Interviewer: The target is an M67 family metallopeptidase from a Planctomycetota bacterium: MLEVARSIYEEMVAHAERAYPDECCGVMVGRLLGETNRVERIFEAANVAEVRRRDRFEMDPGGILVADGWARANGMDVVGFYHSHPDHPPVPSATDNERARPGFHDGYSFLILSIQKGKHAGGRSWTLSGDRLADEPLQIVAGR

The starting nanobody, with residues numbered sequentially, is: EVQLVESGGGLVQAGGSLRLSCVASGITLEDSYTAWYRQPPGNERDWVATIWDDRTYYADSVKGRFTVSRDNAKNTLYLQMNSLEPEDTATYYCWDFPNRIWGQGTLVTVSS

In silico complex, binder last:
């Protein structure tokens, strides 16, 4: 399950809306609480894909390193990643499934934000199950 | 089972050099994201250097003095430490991000 404060969810939505019509991406940092990944902070990452940015992204490795370094320094972990689907539903593409398998084990959350005509249209969280991303509960909680 | 084993620590005079090694098993370092961290006595672990996708990254405090590298044939991560200062005294750890695994650490002591 992915748990995120509304203010943090809105930060990711704002990033996705600014990047429209390109895919955005970033890193979610927080706490691994059993079967719950709690997001405490996000780090925006550059999408460095050279082509087809509307239907793909390539996260700058430097963005992951900054987020992981901060997480280690603060007694936290990278709990997952987010990216946006401009004009598409918040479900994994074939490319999303392929990119989740190498280098990541189960326990990471993959949040996908749907941006329809430049506006947030929904979000869903996914986790790796075998060699495919499977739906997991997303809880957006009020601050305080 | 994923394991990281550090070695090469010891006592060295200020201005000296050491090379640390981190041998990995259960993963292929070429396909992974690995880093060096250090924990000075009585302090938190601090990031030192990272190698990922053949790119290298360094903390400001070690830039120009430390070099991280990887030998894919030996599945080993290295940290070459030059111009060592007493402030570099710490236990040095290898970290594998995808598996969230630490090594057991190797102690480096820099004396004046």
């Amino acid at each position: 399950m992915l748990e995120v404060a509304r203010s943090i969810y809105e930060e990711m939505v704002a990033h996705a809306e600014r990047a429209y019509p390109d895919e955005c991406c970033g890193v979610m940092v927080g706490r691994l609480l059993g079967e719950t990944n709690r997001v405490e902070r996000i780090f925006e990452a550059a999408n460095v894909a050279e082509v087809r940015r509307r239907d793909r992204f390539e996260m700058d490795p430097g963005g992951i390193l900054v987020a992981d370094g901060w997480a280690r320094a603060n007694g936290m972990d990278v709990v997952g990643f987010y990216h946006s689907h401009p004009d598409h539903p918040p479900v994994p593409s074939a490319t999303d499934n392929e990119r989740a398998r190498p280098g990541f084990h189960d326990g990471y959350s993959f949040l996908i934000l749907s941006i329809q005509k430049g506006k947030h249209a929904g979000g869903r969280s996914w986790t790796l199950s075998g060699d495919r991303l499977a739906d997991e509960p997303l809880q957006i909680v009020a601050g305080r | 089972e994923v394991q990281l084993v550090e070695s090469g620590g010891g006592l060295v005079q200020a201005g000296g050099s050491l090379r640390l090694s981190c041998v990995a098993s259960g993963i292929t370092l070429e396909d992974s994201y690995t880093a060096w961290y250090r924990q000075p006595p009585g302090n938190e672990r601090d990031w030192v250097a990272t190698i990922w996708d053949d790119r290298t990254y360094y903390a400001d405090s070690v830039k120009g003095r430390f070099t991280v590298s990887r030998d894919n044939a030996k599945n080993t991560l290295y940290l070459q430490m030059n111009s060592l200062e007493p402030e570099d005294t710490a236990t040095y750890y290898c970290w594998d991000f995808p598996n969230r695994i630490w090594g057991q650490g190797t102690l480096v002591t820099v004396s004046s």

Designer: All structures and binding outcomes here are computational estimates, and none has been measured.

Interviewer: The first step combines Glu30→Ser, Trp52→Leu and Phe97→Leu. Glu30 has no steady target contact, and Trp52 in CDR2 touches the target's Pro61 and Ile64. Phe97 in CDR3 meets target Ile64, Asp68, Val78, Phe81 and Phe104, and its backbone hydrogen-bonds to Tyr108. What happens?

Designer: It is predicted to bind far better and becomes the baseline. Ser30 still has no steady contact, Leu52 keeps Pro61, and Leu97 gives up only Ile64 and Phe81. The binder's Arg100 gains a hydrogen bond to target Tyr108. Smaller hydrophobic side chains may let the loops settle, but no single swap can take the credit.

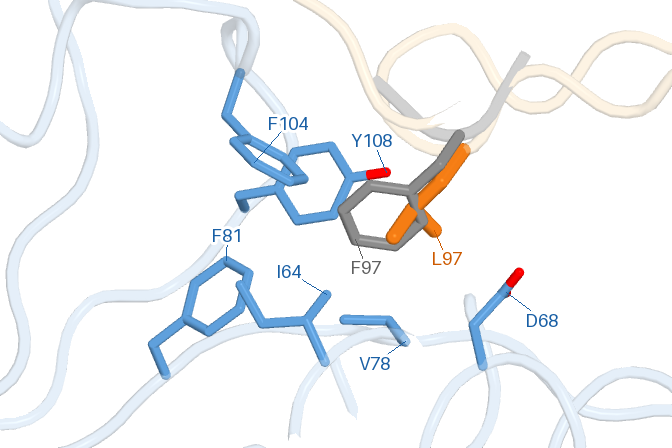
Phe97→Leu near target Asp68, Val78, Phe104 and Tyr108, with the old side chain gray, the new one orange and target residues blue. Each close-up shows one of several predicted models, with close polar atoms joined by dashes; only those that persist from model to model count as bonds in the text.

Interviewer: What about Tyr57→Phe, Pro98→Tyr and Asn99→Arg? Tyr57 in CDR2 lies against target Gly62 and Leu65. In CDR3, Pro98 touches target Gly103 and Phe104 and has a backbone hydrogen bond to Tyr108, while Asn99 hydrogen-bonds to target His105.

Designer: A large predicted loss, so the baseline stays. Phe57 adds target Pro61 and Arg99 bonds to the backbone of target Gly103, but Tyr98 keeps only Phe104, and both positions 98 and 99 lose their original hydrogen bonds. CDR3 probably fits the target loop less well.

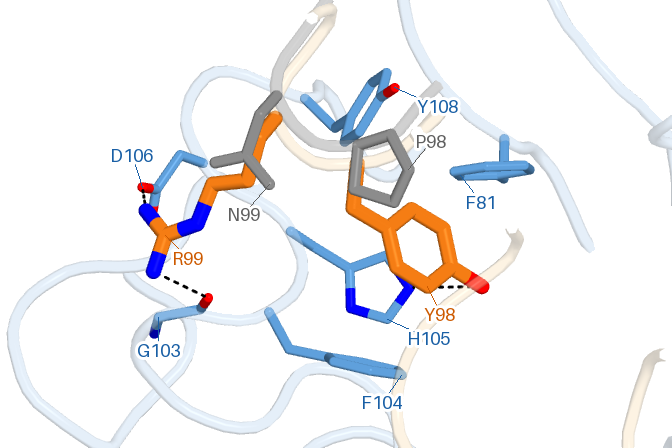
Pro98→Tyr and Asn99→Arg beside target Gly103, Phe104, His105 and Tyr108.

Interviewer: And Pro98→Ile alone, at that same contact with target Gly103, Phe104 and Tyr108?

Designer: That is predicted to bind much worse. Ile98 still touches Gly103 and Phe104, but binder positions 98 and 100 lose their hydrogen bonds to Tyr108, and Asn99 loses its bond to target His105. Proline's ring restricts the backbone, which likely keeps its neighbors aligned.

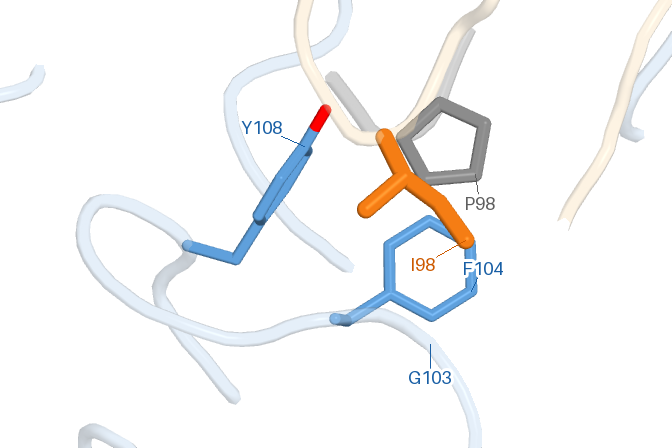
Pro98→Ile with target Gly103, Phe104 and Tyr108.

Interviewer: Tyr57→Lys replaces the ring lying against Gly62 and Leu65 on the target's helix. How does that fare?

Designer: The prediction is a loss. Lys57 only grazes Gly62. The binder's Tyr33 picks up Leu65, but its Asn99 loses the bond to target His105. A flexible, charged chain probably covers this nonpolar patch less well than a flat ring.

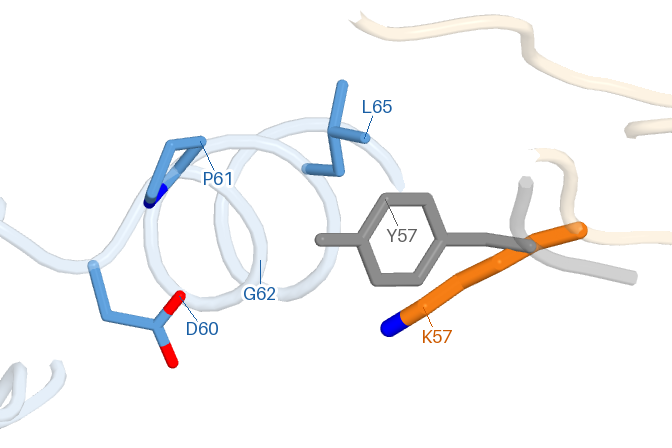
Tyr57→Lys near target Pro61, Gly62 and Leu65.

Interviewer: Next is Arg55→Ile in CDR2, where the arginine forms a salt bridge with target Asp60.

Designer: It is predicted to bind better and becomes the baseline. Ile55 makes no steady target contact, while the binder's Tyr57 gains a hydrogen bond to the backbone of target Gly62. Perhaps the loop sits more comfortably without the salt bridge, which may be worth little if it is exposed to water.

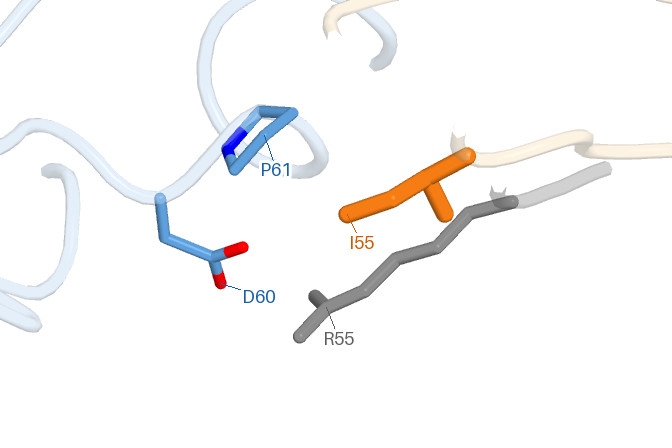
Arg55→Ile beside target Asp60 and Pro61.

Interviewer: Then come Thr34→Leu, Leu52→Ile and Asn99→Tyr. Thr34 in CDR1 has no steady target contact, Leu52 touches target Pro61, and Asn99 now only brushes target His105.

Designer: Together they give a predicted gain, and all are carried forward. Leu34 has no steady contact either, Ile52 keeps Pro61, and Tyr99 rests against His105. The binder's Tyr33 gains a hydrogen bond to target Asp68. That bond or the ring against histidine could help, though this step cannot separate them.

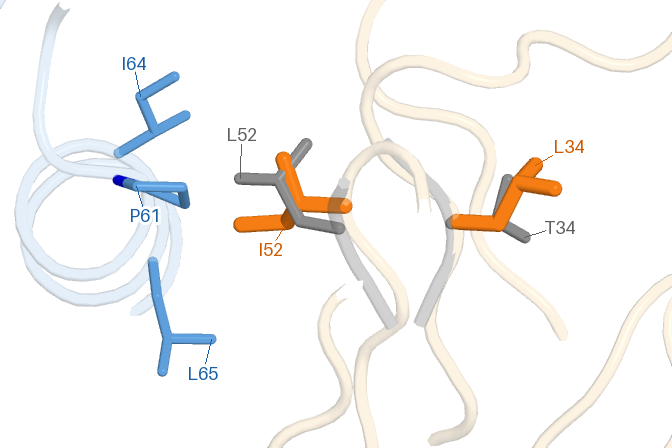
Leu52→Ile and Thr34→Leu, shown with target Pro61, Ile64 and Leu65.

Interviewer: What does Arg100→Ser do? This CDR3 arginine lies against target Leu32, Asp77 and Tyr108, and hydrogen-bonds to Tyr108 and the backbones of Val78 and Gly107.

Designer: The variant is predicted to bind far worse, with no reliable placement on the target. Arginine offers a long stem for packing and a tip with several hydrogen-bond donors. Serine is presumably too short to replace either.

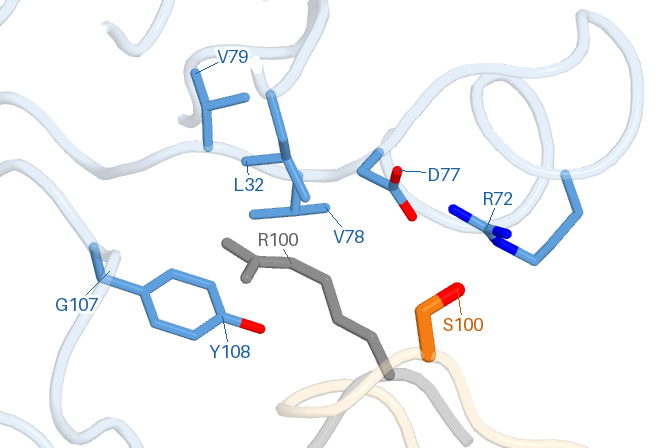
Arg100→Ser overlaid on the baseline pose, with target Leu32, Asp77, Val78, Gly107 and Tyr108.

Interviewer: Consider Ser32→Met, Trp95→Lys and Arg100→Trp. The binder's Ser32 in CDR1 skims target Arg101, Gly103 and Phe104. Trp95 in CDR3 touches target Asp68 and Arg72 and hydrogen-bonds to Asp68, while Arg100 has the network just described.

Designer: The predicted loss is large, and the binding geometry is uncertain. Tryptophan's bulk probably cannot replace arginine's hydrogen bonds, and Lys95 would put a positive charge near target Arg72.

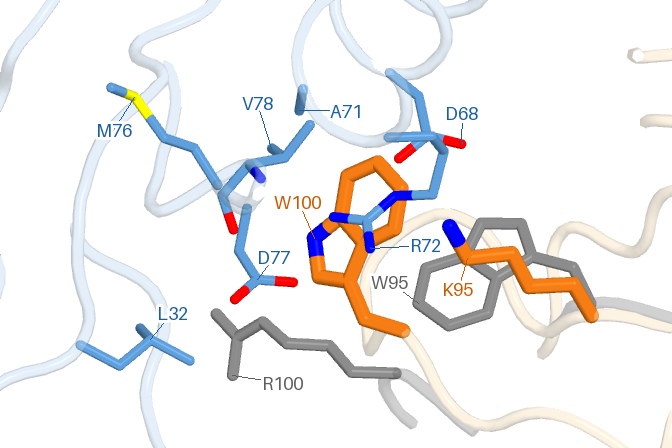
Arg100→Trp and Trp95→Lys overlaid on the baseline pose, with target Leu32, Asp68, Arg72 and Asp77.

Interviewer: How about Ser32→Ile, Thr50→Ile and Arg100→Leu? Ser32 skims the target loop, Thr50 in CDR2 touches target Leu65, and Arg100 reaches target Leu32 and Val78.

Designer: This too is predicted to bind far worse, without a convincing pose. Leucine could mimic arginine's nonpolar stem but has no side-chain donors. That may be enough to explain it, so the isoleucines remain hard to judge.

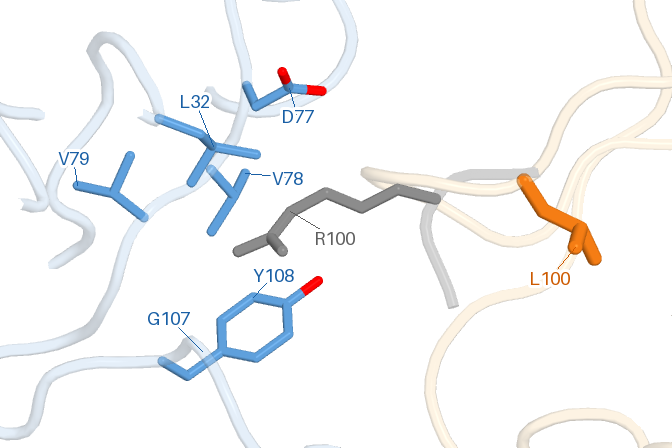
Arg100→Leu overlaid on the baseline pose, with target Leu32, Asp77, Val78 and Tyr108.

Interviewer: Another step makes Tyr57→Leu, Leu97→Asn and Pro98→Gly. Tyr57 now covers target Pro61, Gly62 and Leu65, Leu97 meets target Asp68, Val78 and Phe104, and Pro98 meets target Gly103 and Phe104.

Designer: A heavy predicted loss, with no dependable model of the complex. Asparagine brings a polar group into a largely hydrophobic site, glycine loosens the backbone, and Leu57 lacks tyrosine's hydroxyl. Any of these could contribute.

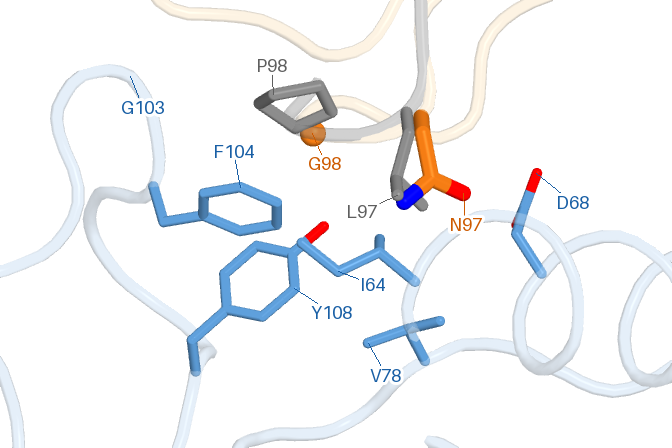
Leu97→Asn and Pro98→Gly overlaid on the baseline pose, with target Val78, Gly103, Phe104 and Tyr108.

Interviewer: Now Ile52→Thr, Trp95→Gln and Arg100→Lys. The old residues touch target Pro61, the Asp68 and Arg72 pair, and the site around Val78, respectively.

Designer: Predicted binding is much worse, and the pose is unresolved. Lysine keeps the charge but lacks arginine's broad, flat array of donors. The other swaps shrink nonpolar surfaces, so this does not show that lysine alone causes the drop.

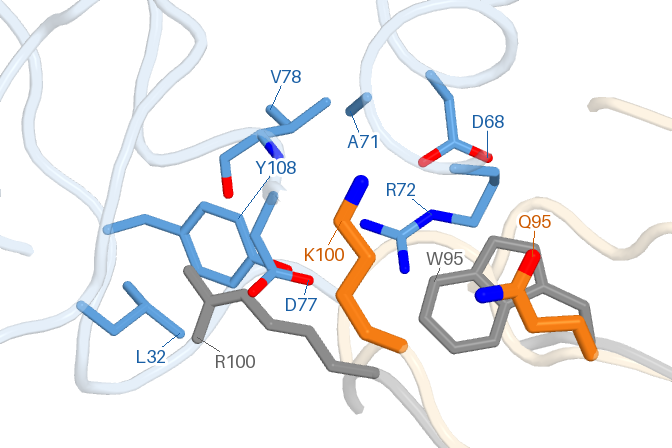
Arg100→Lys and Trp95→Gln overlaid on the baseline pose, with target Asp68, Arg72, Val78 and Tyr108.

Interviewer: What of Tyr33→His, Tyr99→Arg and Arg100→Thr? Tyr33 in CDR1 touches target Ile64 and Leu65 and hydrogen-bonds to Asp68. Tyr99 rests on target His105, and Arg100 bonds to target Val78, Gly107 and Tyr108.

Designer: They bring a steep predicted loss and no trustworthy pose. An arginine at position 99 probably points the wrong way to replace Arg100, and the shorter His33 may fall short of Asp68.

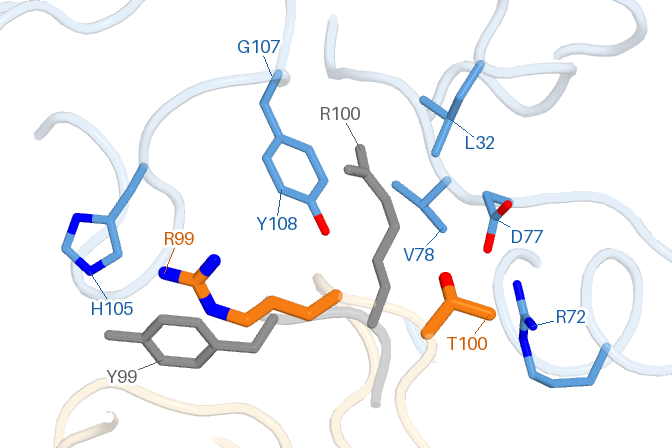
Arg100→Thr and Tyr99→Arg overlaid on the baseline pose, with target Val78, His105, Gly107 and Tyr108.

Interviewer: Take Tyr57→Phe, Pro98→Leu and Tyr99→Ser. Tyr57 bonds to target Gly62, while Pro98 and Tyr99 line the target loop from Gly103 to His105.

Designer: The combination is predicted to bind far worse, and its placement is unclear. Phe57 has no hydroxyl and Ser99 has no ring, but losing the proline is a likely cause, given the earlier Pro98→Ile result.

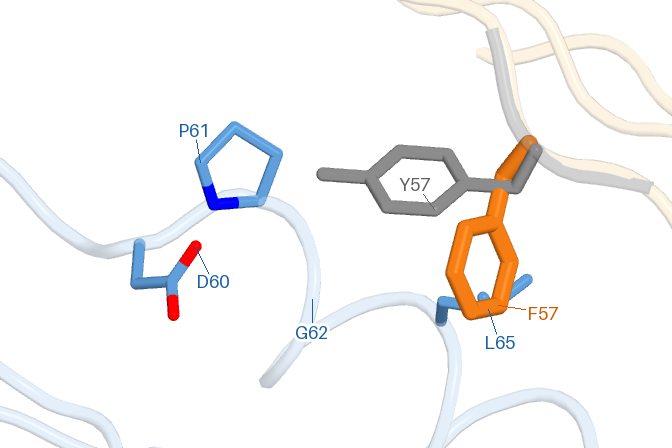
Tyr57→Phe overlaid on the baseline pose, with target Pro61, Gly62 and Leu65.

Interviewer: And Leu97→Lys alone, where leucine sits among target Asp68, Val78 and Phe104?

Designer: A large predicted loss, with no settled pose. Although Asp68 offers an opposite charge, burying lysine beside valine and phenylalanine probably costs more than that pairing could return.

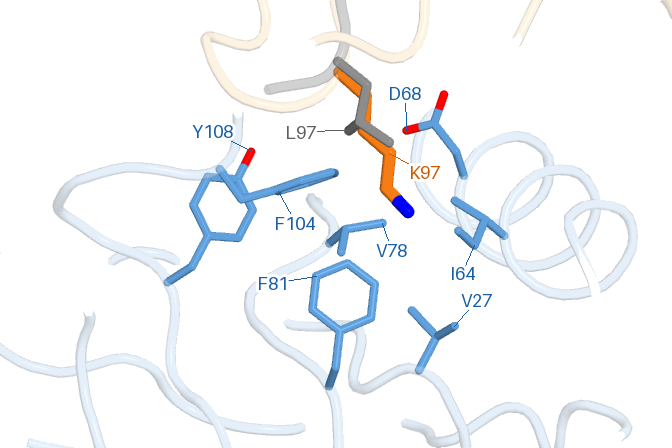
Leu97→Lys overlaid on the baseline pose, with target Asp68, Val78, Phe81 and Phe104.

Interviewer: Pro98→Lys, Tyr99→Glu and Arg100→Ala change the stretch touching target Gly103, Phe104, His105 and Tyr108. What follows?

Designer: It is predicted to bind much worse, and no clear arrangement emerges. Changing either Pro98 or Arg100 alone already gives a large predicted loss, so little can be inferred about Glu99.

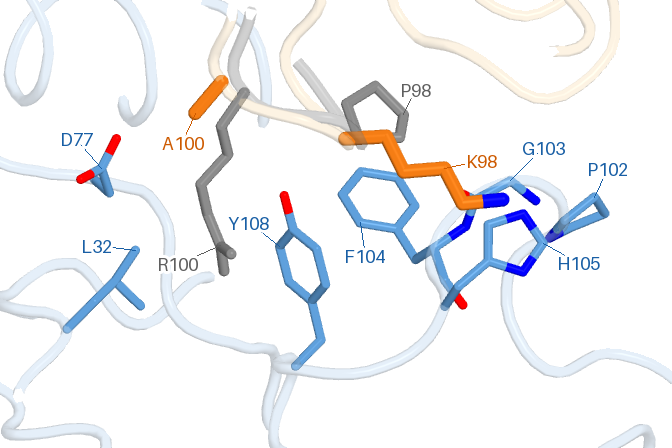
Arg100→Ala and Pro98→Lys overlaid on the baseline pose, with target Leu32, Gly103, Phe104 and Tyr108.

Interviewer: What about Ser32→Asp, Leu97→Phe and Tyr99→His? Ser32 skims target Arg101, Gly103 and Phe104, Leu97 touches target Val78 and Phe104, and Tyr99 contacts target His105.

Designer: The predicted loss is severe, and the pose is in doubt. The starting design accommodates Phe97, so its bulk is not an obvious explanation. A charge beside the target loop might matter, but the contacts leave the cause open.

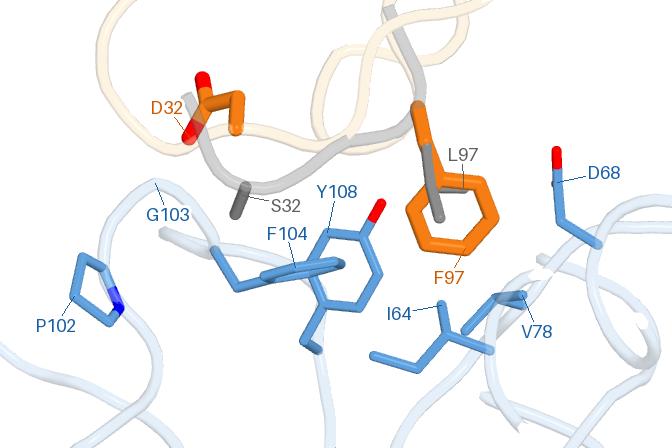
Leu97→Phe and Ser32→Asp overlaid on the baseline pose, with target Val78, Gly103, Phe104 and Tyr108.

Interviewer: Then Thr50→His, Pro98→Phe and Arg100→Asp, whose old residues touch target Leu65, Phe104 and Asp77, respectively, among other contacts.

Designer: Binding is predicted to be far worse, with no credible docking. Besides the missing proline, Asp100 would bring a negative charge near Asp77 and backbone oxygens that likely favor donors.

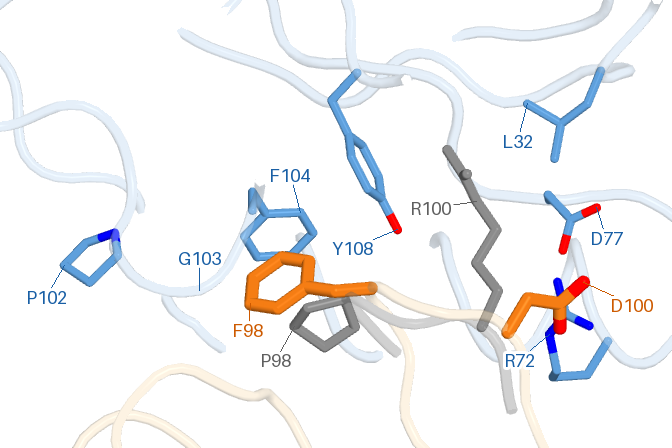
Arg100→Asp and Pro98→Phe overlaid on the baseline pose, with target Asp77, Gly103, Phe104 and Tyr108.

Interviewer: How does Arg100→Asn fare alone, replacing the side chain that bonds to target Val78, Gly107 and Tyr108?

Designer: It is predicted to bind far worse. The nanobody adopts a different pose, with Asn100 touching the target's Asn97. Asparagine can donate hydrogen bonds but probably cannot reach the original partners.

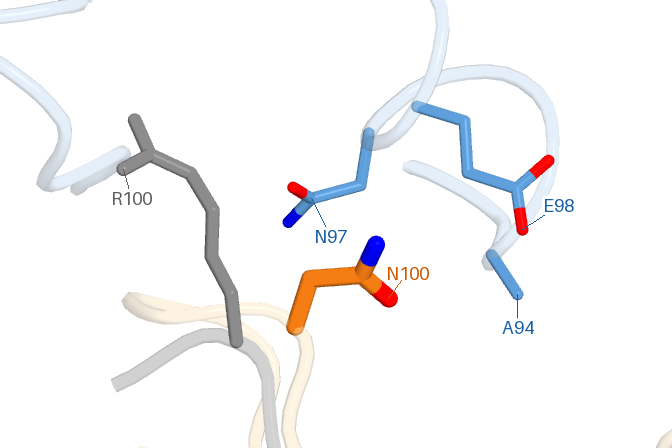
Arg100→Asn with the old binder overlaid on the new pose, near target Ala94, Asn97 and Glu98.

Interviewer: Which design comes out best?

Designer: The baseline from the sixth step, carrying Glu30→Ser, Thr34→Leu, Trp52→Ile, Arg55→Ile, Phe97→Leu and Asn99→Tyr. It has a confidently modelled interface and is predicted to bind far better than the start: EVQLVESGGGLVQAGGSLRLSCVASGITLSDSYLAWYRQPPGNERDWVATIIDDITYYADSVKGRFTVSRDNAKNTLYLQMNSLEPEDTATYYCWDLPYRIWGQGTLVTVSS

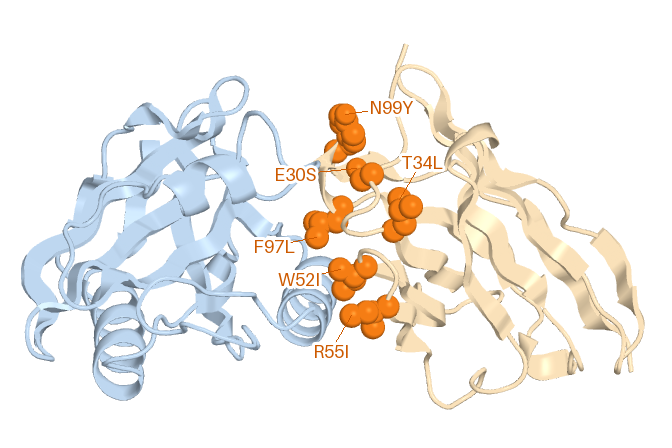
The whole final complex, with the target pale blue, the binder pale orange and side chains that differ from the start as orange spheres.

Interviewer: What does this target want from a binder?

Designer: The predictions most clearly favor a CDR3 with hydrophobic Leu97 against target Val78 and Phe104, rigid Pro98 beside the target loop, and Arg100 donating hydrogen bonds around target Val78, Gly107 and Tyr108.

Along the target helix, they favor a ring at binder position 57 over Gly62 and Leu65. The best design also has Ile52 against target Pro61, Tyr33 and Trp95 bonding to target Asp68, and Tyr99 against target His105, though those choices are never tested alone. At position 55, isoleucine is favored over the salt-bridging arginine.

They argue against lysine at binder positions 57 or 97, replacing Pro98, or trading Arg100 for a short polar side chain.